Interviewer: The target is the copper chaperone CopZ from Lactobacillales: MNTVTYSVPDMSCAHCKARIESEVNKLTGIQNANVDVDDKRLTVSFDNNTLQEDSIVDAVNEAGYTAEKV

The starting antibody Fv, numbered sequentially along each chain, is: VH: EVQLVQSGAEVKKPGESLKISCKGSGYTLTWDIIGWVRQMPGKGLEWMGDILLDNSIITYSEKFKVQVTISADKSISTAYLQWSSLKASDTAMYYCARFDDTEEDPDSKGFAYWGQGTLVTVSS VL: DIVMTQTPLSLSVTPGQPASISCRSSQSLLNSHGNNLLHWYLQKPGQSPQLLIYKASTRASGVPDRFSGSGSGTDFTLKISRVEAEDVGVYYCSQDFGVSITFGQGTKVEIK

Co-folded model of the target and the binder:
Amino acid sequence: MNTVTYSVPDMSCAHCKARIESEVNKLTGIQNANVDVDDKRLTVSFDNNTLQEDSIVDAVNEAGYTAEKV
Amino acid sequence: EVQLVQSGAEVKKPGESLKISCKGSGYTLTWDIIGWVRQMPGKGLEWMGDILLDNSIITYSEKFKVQVTISADKSISTAYLQWSSLKASDTAMYYCARFDDTEEDPDSKGFAYWGQGTLVTVSS
Amino acid sequence: DIVMTQTPLSLSVTPGQPASISCRSSQSLLNSHGNNLLHWYLQKPGQSPQLLIYKASTRASGVPDRFSGSGSGTDFTLKISRVEAEDVGVYYCSQDFGVSITFGQGTKVEIK
Repeated sequence: MNTVTYSVPDMSCAHCKARIESEVNKLTGIQNANVDVDDKRLTVSFDNNTLQEDSIVDAVNEAGYTAEKV
Repeated sequence: EVQLVQSGAEVKKPGESLKISCKGSGYTLTWDIIGWVRQMPGKGLEWMGDILLDNSIITYSEKFKVQVTISADKSISTAYLQWSSLKASDTAMYYCARFDDTEEDPDSKGFAYWGQGTLVTVSS
Repeated sequence: DIVMTQTPLSLSVTPGQPASISCRSSQSLLNSHGNNLLHWYLQKPGQSPQLLIYKASTRASGVPDRFSGSGSGTDFTLKISRVEAEDVGVYYCSQDFGVSITFGQGTKVEIK
């Protein structure tokens, strides 16, 4: 299990949390995804044997946002 | 055409449970977020929370998170608002509303679609 | 929560005259995309709320062009260029910039 935090600087609305968490939670290997809208951060816990970080970034892009590892 | 149809008016006594529904139809949008809005008699609008029907991600207002339960059944495009024990102060009109959202614009356009409202009356 | 403050809370307007409603937020609603996440709703007597203006200045579908919205950051205005009888009701501003959605107190518009 690995826990990584991403900056999502283009996050801008109350429903951004629902969109981002929805796309990330579709990925196999996700244990937990939590968006902090005020801090514009996404924290993800995942099985790093099953899931690569590039897939997480791609899921955030599918939700319409940009993720940068912090 | 997007429509939100709510369950009918309820007359209840204090201490009873209640679950009201909001069924959506006509969806062509990617996201299906249904919000609940309370309007007490003669008062303004209060957002209670919302739910993404696809995976049941819920956001509650801090005021309401211990008073109600929001849930959904995505197989029938229905969101629910539920009380385990009603109080007289729960007497209000309850609206469901849907976020107008497109793939082209990730920013909110507010609640463009509203149900007809469900009047809940709680009295002895 | 972001507090939304409307003024006035009540407005009596002669038919055909303009009306103006102010909405102020306790913090900026301007997001990183350059959009103000501020929306206006009308609730006509006995009806559900309906969206009038979204993102401060864009009219929702089917809304007459006598309605216009303006403002940015913390100060927003809804204008009705010529009030008609069908415009009677309570107007609410609302924000969905923050985690919680909040509404202004409402402005009741009546014909005098």

Designer: All the structures and binding changes here are computed rather than measured.

Interviewer: What does heavy-chain E103P do?

Designer: Glu103, in CDR-H3, has no contacts to name, because the starting antibody cannot be placed reliably on CopZ. Predicted affinity stays about level. The proline only grazes target Glu62 and Gly64, apparently too lightly to matter, so the starting sequence remains the working design.

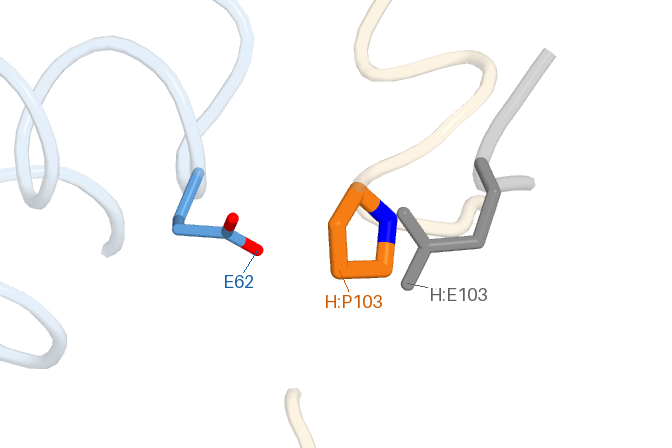
Heavy-chain E103P is shown near target Glu62, with the old side chain gray, the new one orange and the target blue. Only one of the repeated predictions is pictured each time, with dashes for its possible hydrogen bonds; a bond that most other predictions lack is treated as absent in the text.

Interviewer: And a proline in CDR-L3, light-chain I101P?

Designer: Ile101 likewise has no assignable partners. Predicted affinity is essentially unchanged. The proline makes no consistent contact with CopZ and is not kept.

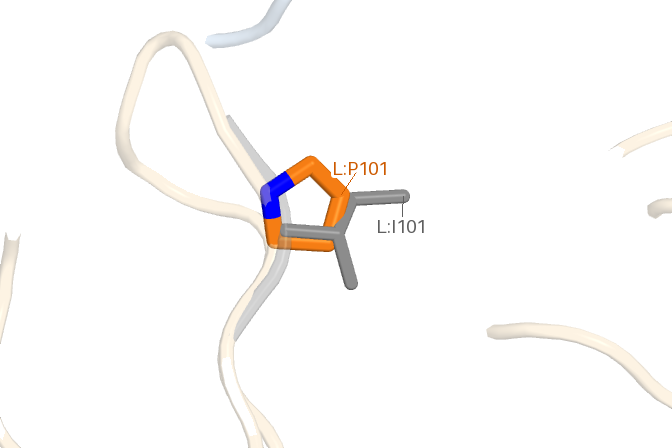
Light-chain I101P is shown with the old binder laid onto the new pose and no target residue close enough to draw.

Interviewer: What about light-chain S32F?

Designer: This replaces a small polar CDR-L1 residue, its contacts also unknown, with an aromatic ring. Predicted affinity rises. Phe32 rests against target Pro9 and Asp10, in a loop. Aromatic rings pair well with proline, which may give the antibody a foothold here. The mutation enters the working design.

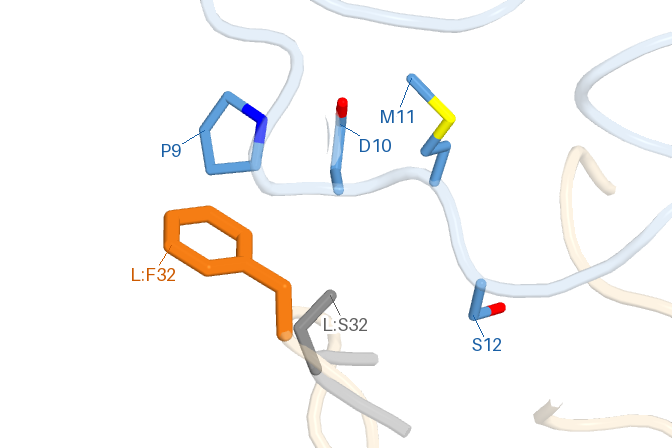
Light-chain S32F is shown with target Pro9, Asp10, Met11 and Ser12.

Interviewer: How does heavy-chain S108M compare with that?

Designer: Ser108, in CDR-H3, brushes target Cys13. With methionine, predicted affinity falls, so serine stays. The complex has no dependable arrangement, leaving no contacts to explain the result, though the longer side chain may lack room.

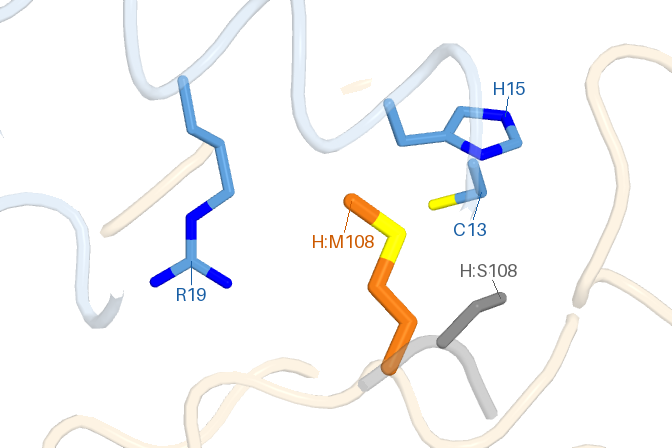
Heavy-chain S108M is shown with target Cys13, His15 and Arg19.

Interviewer: What happens with light-chain F97W?

Designer: Phe97, in CDR-L3, lies against target Ser12. Predicted affinity falls when it becomes tryptophan, and the antibody's placement turns uncertain. Perhaps the larger ring fits poorly beside this target loop. The working design keeps phenylalanine.

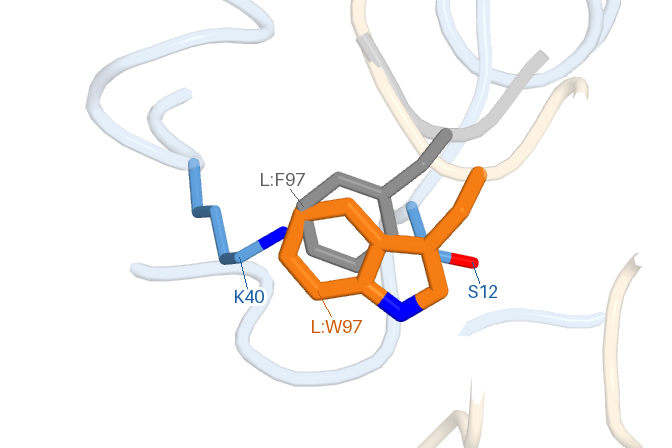
Light-chain F97W is shown with target Ser12 and Lys40.

Interviewer: And light-chain V99S, in the same CDR?

Designer: Val99 makes a hydrophobic contact with target Val37. The mutation raises predicted affinity and is carried forward. Ser99 hydrogen-bonds to target Asp38, which valine's side chain cannot do. A small hydroxyl group probably suits this acidic loop better than a purely nonpolar branch.

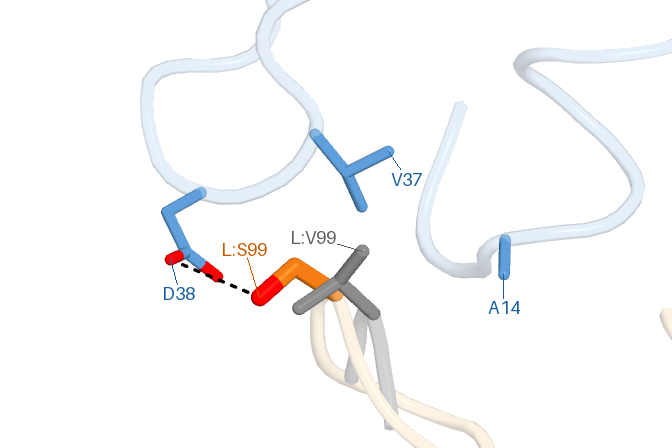
Light-chain V99S is shown with target Ala14, Val37 and Asp38.

Interviewer: What comes of combining heavy-chain D101Y with light-chain D96N?

Designer: Heavy-chain Asp101, in CDR-H3, sits against target Arg19 and forms a salt bridge with it. Light-chain Asp96, in CDR-L3, skims target Ser12, Cys13 and Ala14. Predicted affinity falls sharply, and no reliable binding arrangement emerges. Losing the salt bridge is a plausible cause, but both mutations remove a negative charge and their effects cannot be separated. Neither is kept.

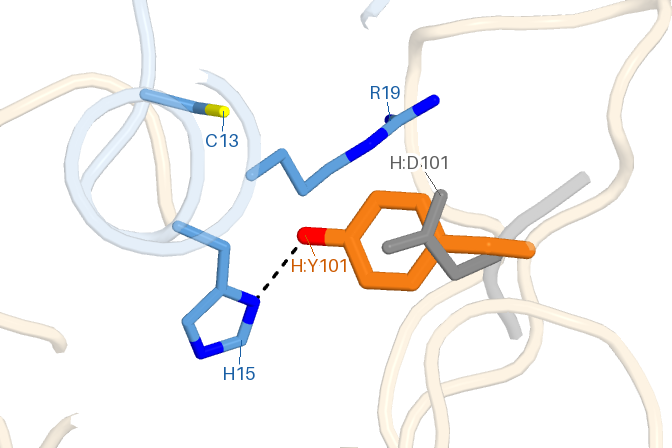
Heavy-chain D101Y is shown with target Cys13, His15 and Arg19.

Interviewer: Returning to light-chain position 99, what about S99D?

Designer: The serine there is hydrogen-bonded to target Asp38. Aspartate brings a large fall in predicted affinity. Its contacts cannot be assigned, but it would replace a hydrogen-bond donor with a negative charge near target Asp36 and Asp38, so repulsion is likely. Serine stays, ahead of both valine and aspartate.

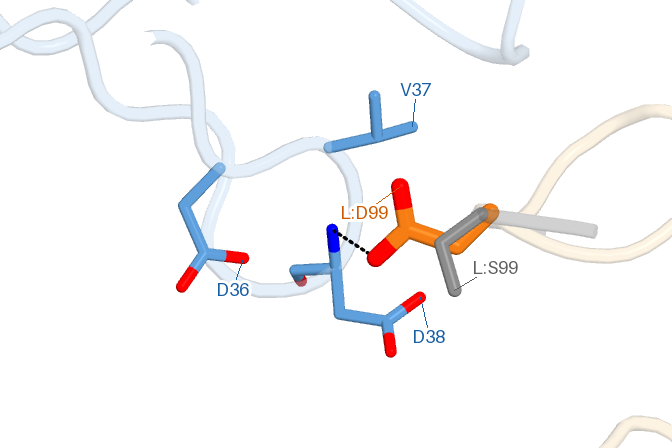
Light-chain S99D is shown with target Asp36, Val37 and Asp38.

Interviewer: How does heavy-chain D107T fare?

Designer: Asp107, in CDR-H3, has only glancing contact with target Ser12 and His15. Predicted affinity falls steeply, and the variant is set aside. Thr107 finds no stable partner on CopZ, and heavy-chain Pro106 loses its backbone hydrogen bond to target Tyr65. Elsewhere, heavy-chain Asp50 gains packing and a hydrogen bond with target His15, and light-chain Leu37 meets target Cys13, evidently without compensating. Asp107 may matter mainly by shaping its loop.

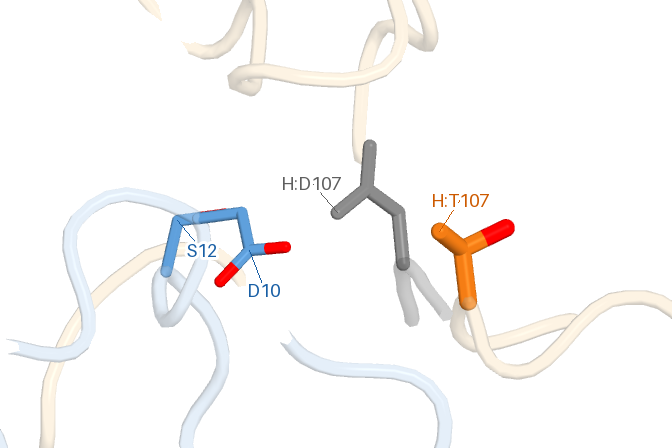
Heavy-chain D107T is shown with target Asp10 and Ser12.

Interviewer: What does heavy-chain L52Y do in CDR-H2?

Designer: Leu52 rests on Ala18, in a target helix. Predicted affinity falls with this variant. The tyrosine retains that contact and reaches target Ser22, while the backbone of heavy-chain Thr102 gains a hydrogen bond to target Arg19. These added contacts do not explain the decline. Leucine stays.

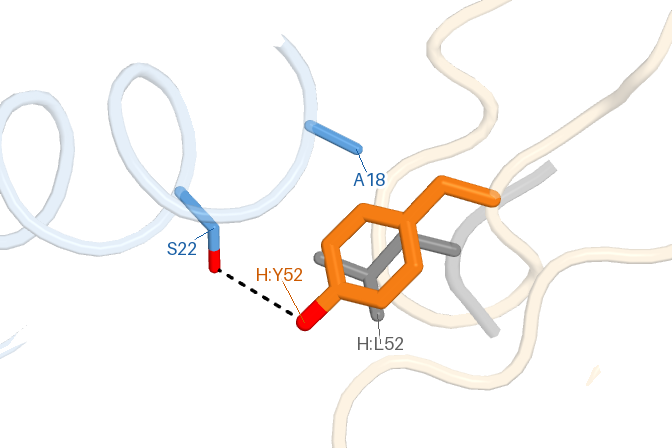
Heavy-chain L52Y is shown with target Ala18 and Ser22.

Interviewer: And heavy-chain I33D together with heavy-chain D101Q?

Designer: Ile33, in CDR-H1, lies against target His15, and Asp101 has its salt bridge to target Arg19. Predicted affinity falls a long way, so both mutations are dropped. Asp33 touches and hydrogen-bonds to His15 and takes over the salt bridge, while Gln101 touches and hydrogen-bonds to Arg19. Heavy-chain Asp50 also meets His15, but heavy-chain Trp31 loses its packing against target Glu23. Stripping water from a charge at position 33 may cost more than the new bonds repay, although either mutation could be responsible.

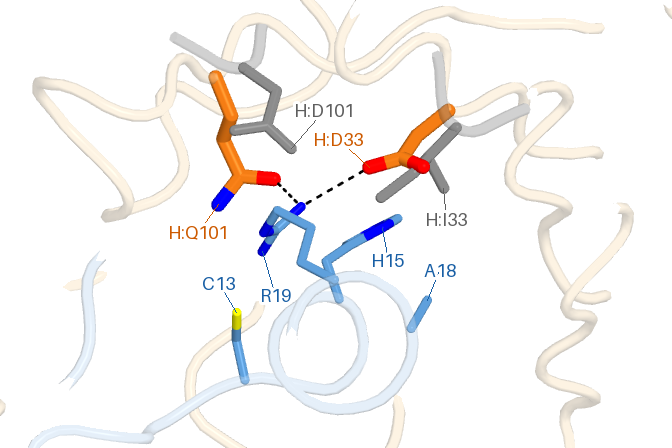
Heavy-chain I33D and D101Q are shown with target Cys13, His15, Ala18 and Arg19.

Interviewer: What about heavy-chain P106Q?

Designer: Pro106, in CDR-H3, nestles against target Tyr65 and hydrogen-bonds to it through the backbone. The fall in predicted affinity is large, with no trustworthy placement for the variant. Proline probably supplies both a compact surface for the tyrosine and stiffness that flexible glutamine lacks. It remains in the working design.

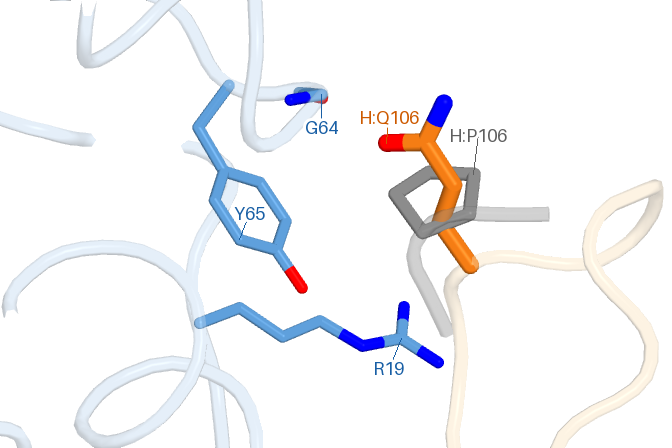
Heavy-chain P106Q is shown with target Arg19, Gly64 and Tyr65.

Interviewer: What happens with heavy-chain N55Y?

Designer: Asn55, in CDR-H2, touches target Ser22 and hydrogen-bonds to it. Predicted affinity rises, and tyrosine joins the working design. It gives up that hydrogen bond but spreads along the target helix over Ser22, Asn25 and Lys26. Heavy-chain Ile33 now also meets target Ala18, heavy-chain Leu52 reaches target Ser22, and the backbone of heavy-chain Ser108 hydrogen-bonds to target His15. Broader coverage of the helix seems to outweigh the lost bond.

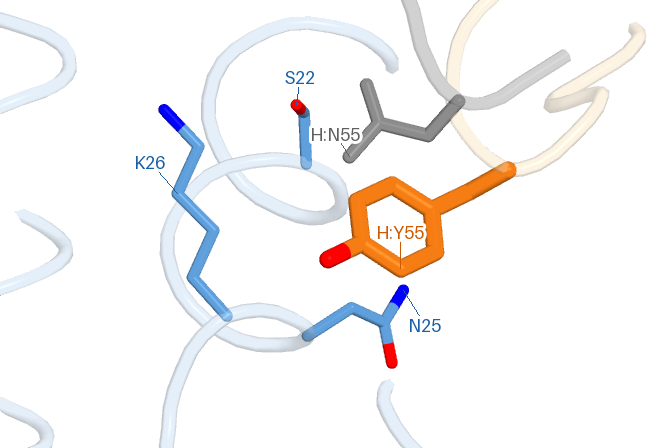
Heavy-chain N55Y is shown with target Ser22, Asn25 and Lys26.

Interviewer: And heavy-chain W31L?

Designer: Trp31, in CDR-H1, presses against target Arg19, Glu23 and Ala63, and hydrogen-bonds to Glu23. Leucine lowers predicted affinity and is not kept. It merely grazes target Ser22. Heavy-chain Leu52 and Ile57 lose their packing against that serine, as does heavy-chain Tyr55 against target Lys26. Backbone hydrogen bonds appear from heavy-chain Thr102 to target Arg19 and from light-chain Phe97 to target Cys13, but they apparently cannot replace tryptophan's broad ring and its hydrogen-bond donor.

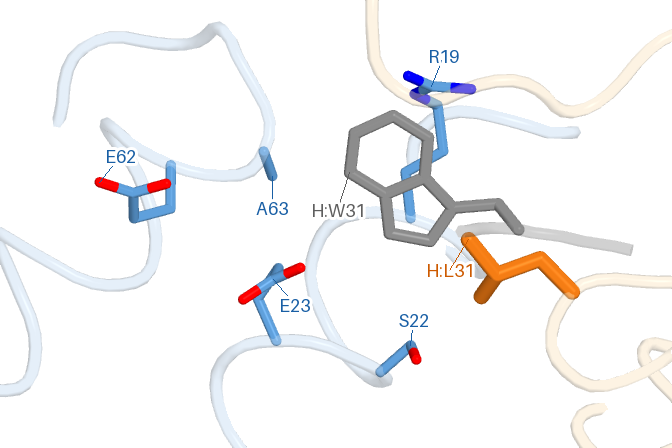
Heavy-chain W31L is shown with target Arg19, Ser22, Glu23, Glu62 and Ala63.

Interviewer: How does heavy-chain Y55W fare alongside heavy-chain E103P?

Designer: Tyr55 covers target Ser22, Asn25 and Lys26, while Glu103 just brushes target Arg19. Predicted affinity rises, and both mutations are kept. Trp55 covers the same residues with a larger ring, and Pro103 makes a backbone hydrogen bond to Arg19, though heavy-chain Ser108 loses its bond to target His15. Fuller packing or a stiffer CDR-H3 could explain the gain. E103P alone is about neutral in the starting antibody, but that is a different setting, so neither mutation can take the credit.

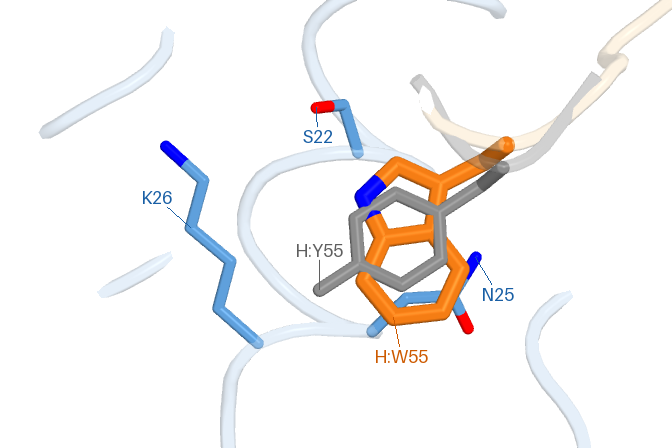
Heavy-chain Y55W is shown with target Ser22, Asn25 and Lys26.

Interviewer: Which design comes out best overall?

Designer: The one carrying light-chain S32F and V99S with heavy-chain N55W and E103P. Its predicted affinity is far above that of the start, and its modelled interface is moderately confident.

Its sequence is: VH: EVQLVQSGAEVKKPGESLKISCKGSGYTLTWDIIGWVRQMPGKGLEWMGDILLDWSIITYSEKFKVQVTISADKSISTAYLQWSSLKASDTAMYYCARFDDTPEDPDSKGFAYWGQGTLVTVSS VL: DIVMTQTPLSLSVTPGQPASISCRSSQSLLNFHGNNLLHWYLQKPGQSPQLLIYKASTRASGVPDRFSGSGSGTDFTLKISRVEAEDVGVYYCSQDFGSSITFGQGTKVEIK

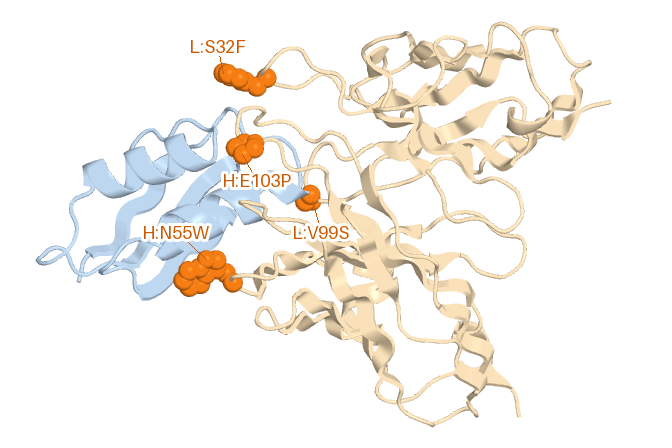
The whole final complex is shown with the target pale blue, the binder pale orange and the side chains that differ from the start as orange spheres.

Interviewer: So what does CopZ want from a binder?

Designer: Along the target helix from His15 to Lys26, the predictions favor large aromatics at heavy-chain 31 and 55, supported by nonpolar heavy-chain Ile33, Leu52, Ile57 and Phe99. In CDR-H3 they favor a loop that offers its backbone for hydrogen bonds, from heavy-chain Pro103 and Asp105 to target Arg19 and from heavy-chain Pro106 to target Tyr65.

At the target's loops, they favor an aromatic at light-chain 32 against Pro9 and a small hydrogen-bond donor at light-chain 99 beside Asp38. Light-chain Asn31 and Phe97 hold target Ser12, and light-chain His33 meets target Asp10.

The predictions argue against a negative charge at light-chain 99 and against the bulkier replacements at light-chain 97 and heavy-chain 52 and 108. They favor leaving heavy-chain Trp31, Pro106 and Asp107 in place. The same goes, more tentatively, for heavy-chain Ile33 and Asp101 and light-chain Asp96, where the evidence comes only from paired mutations.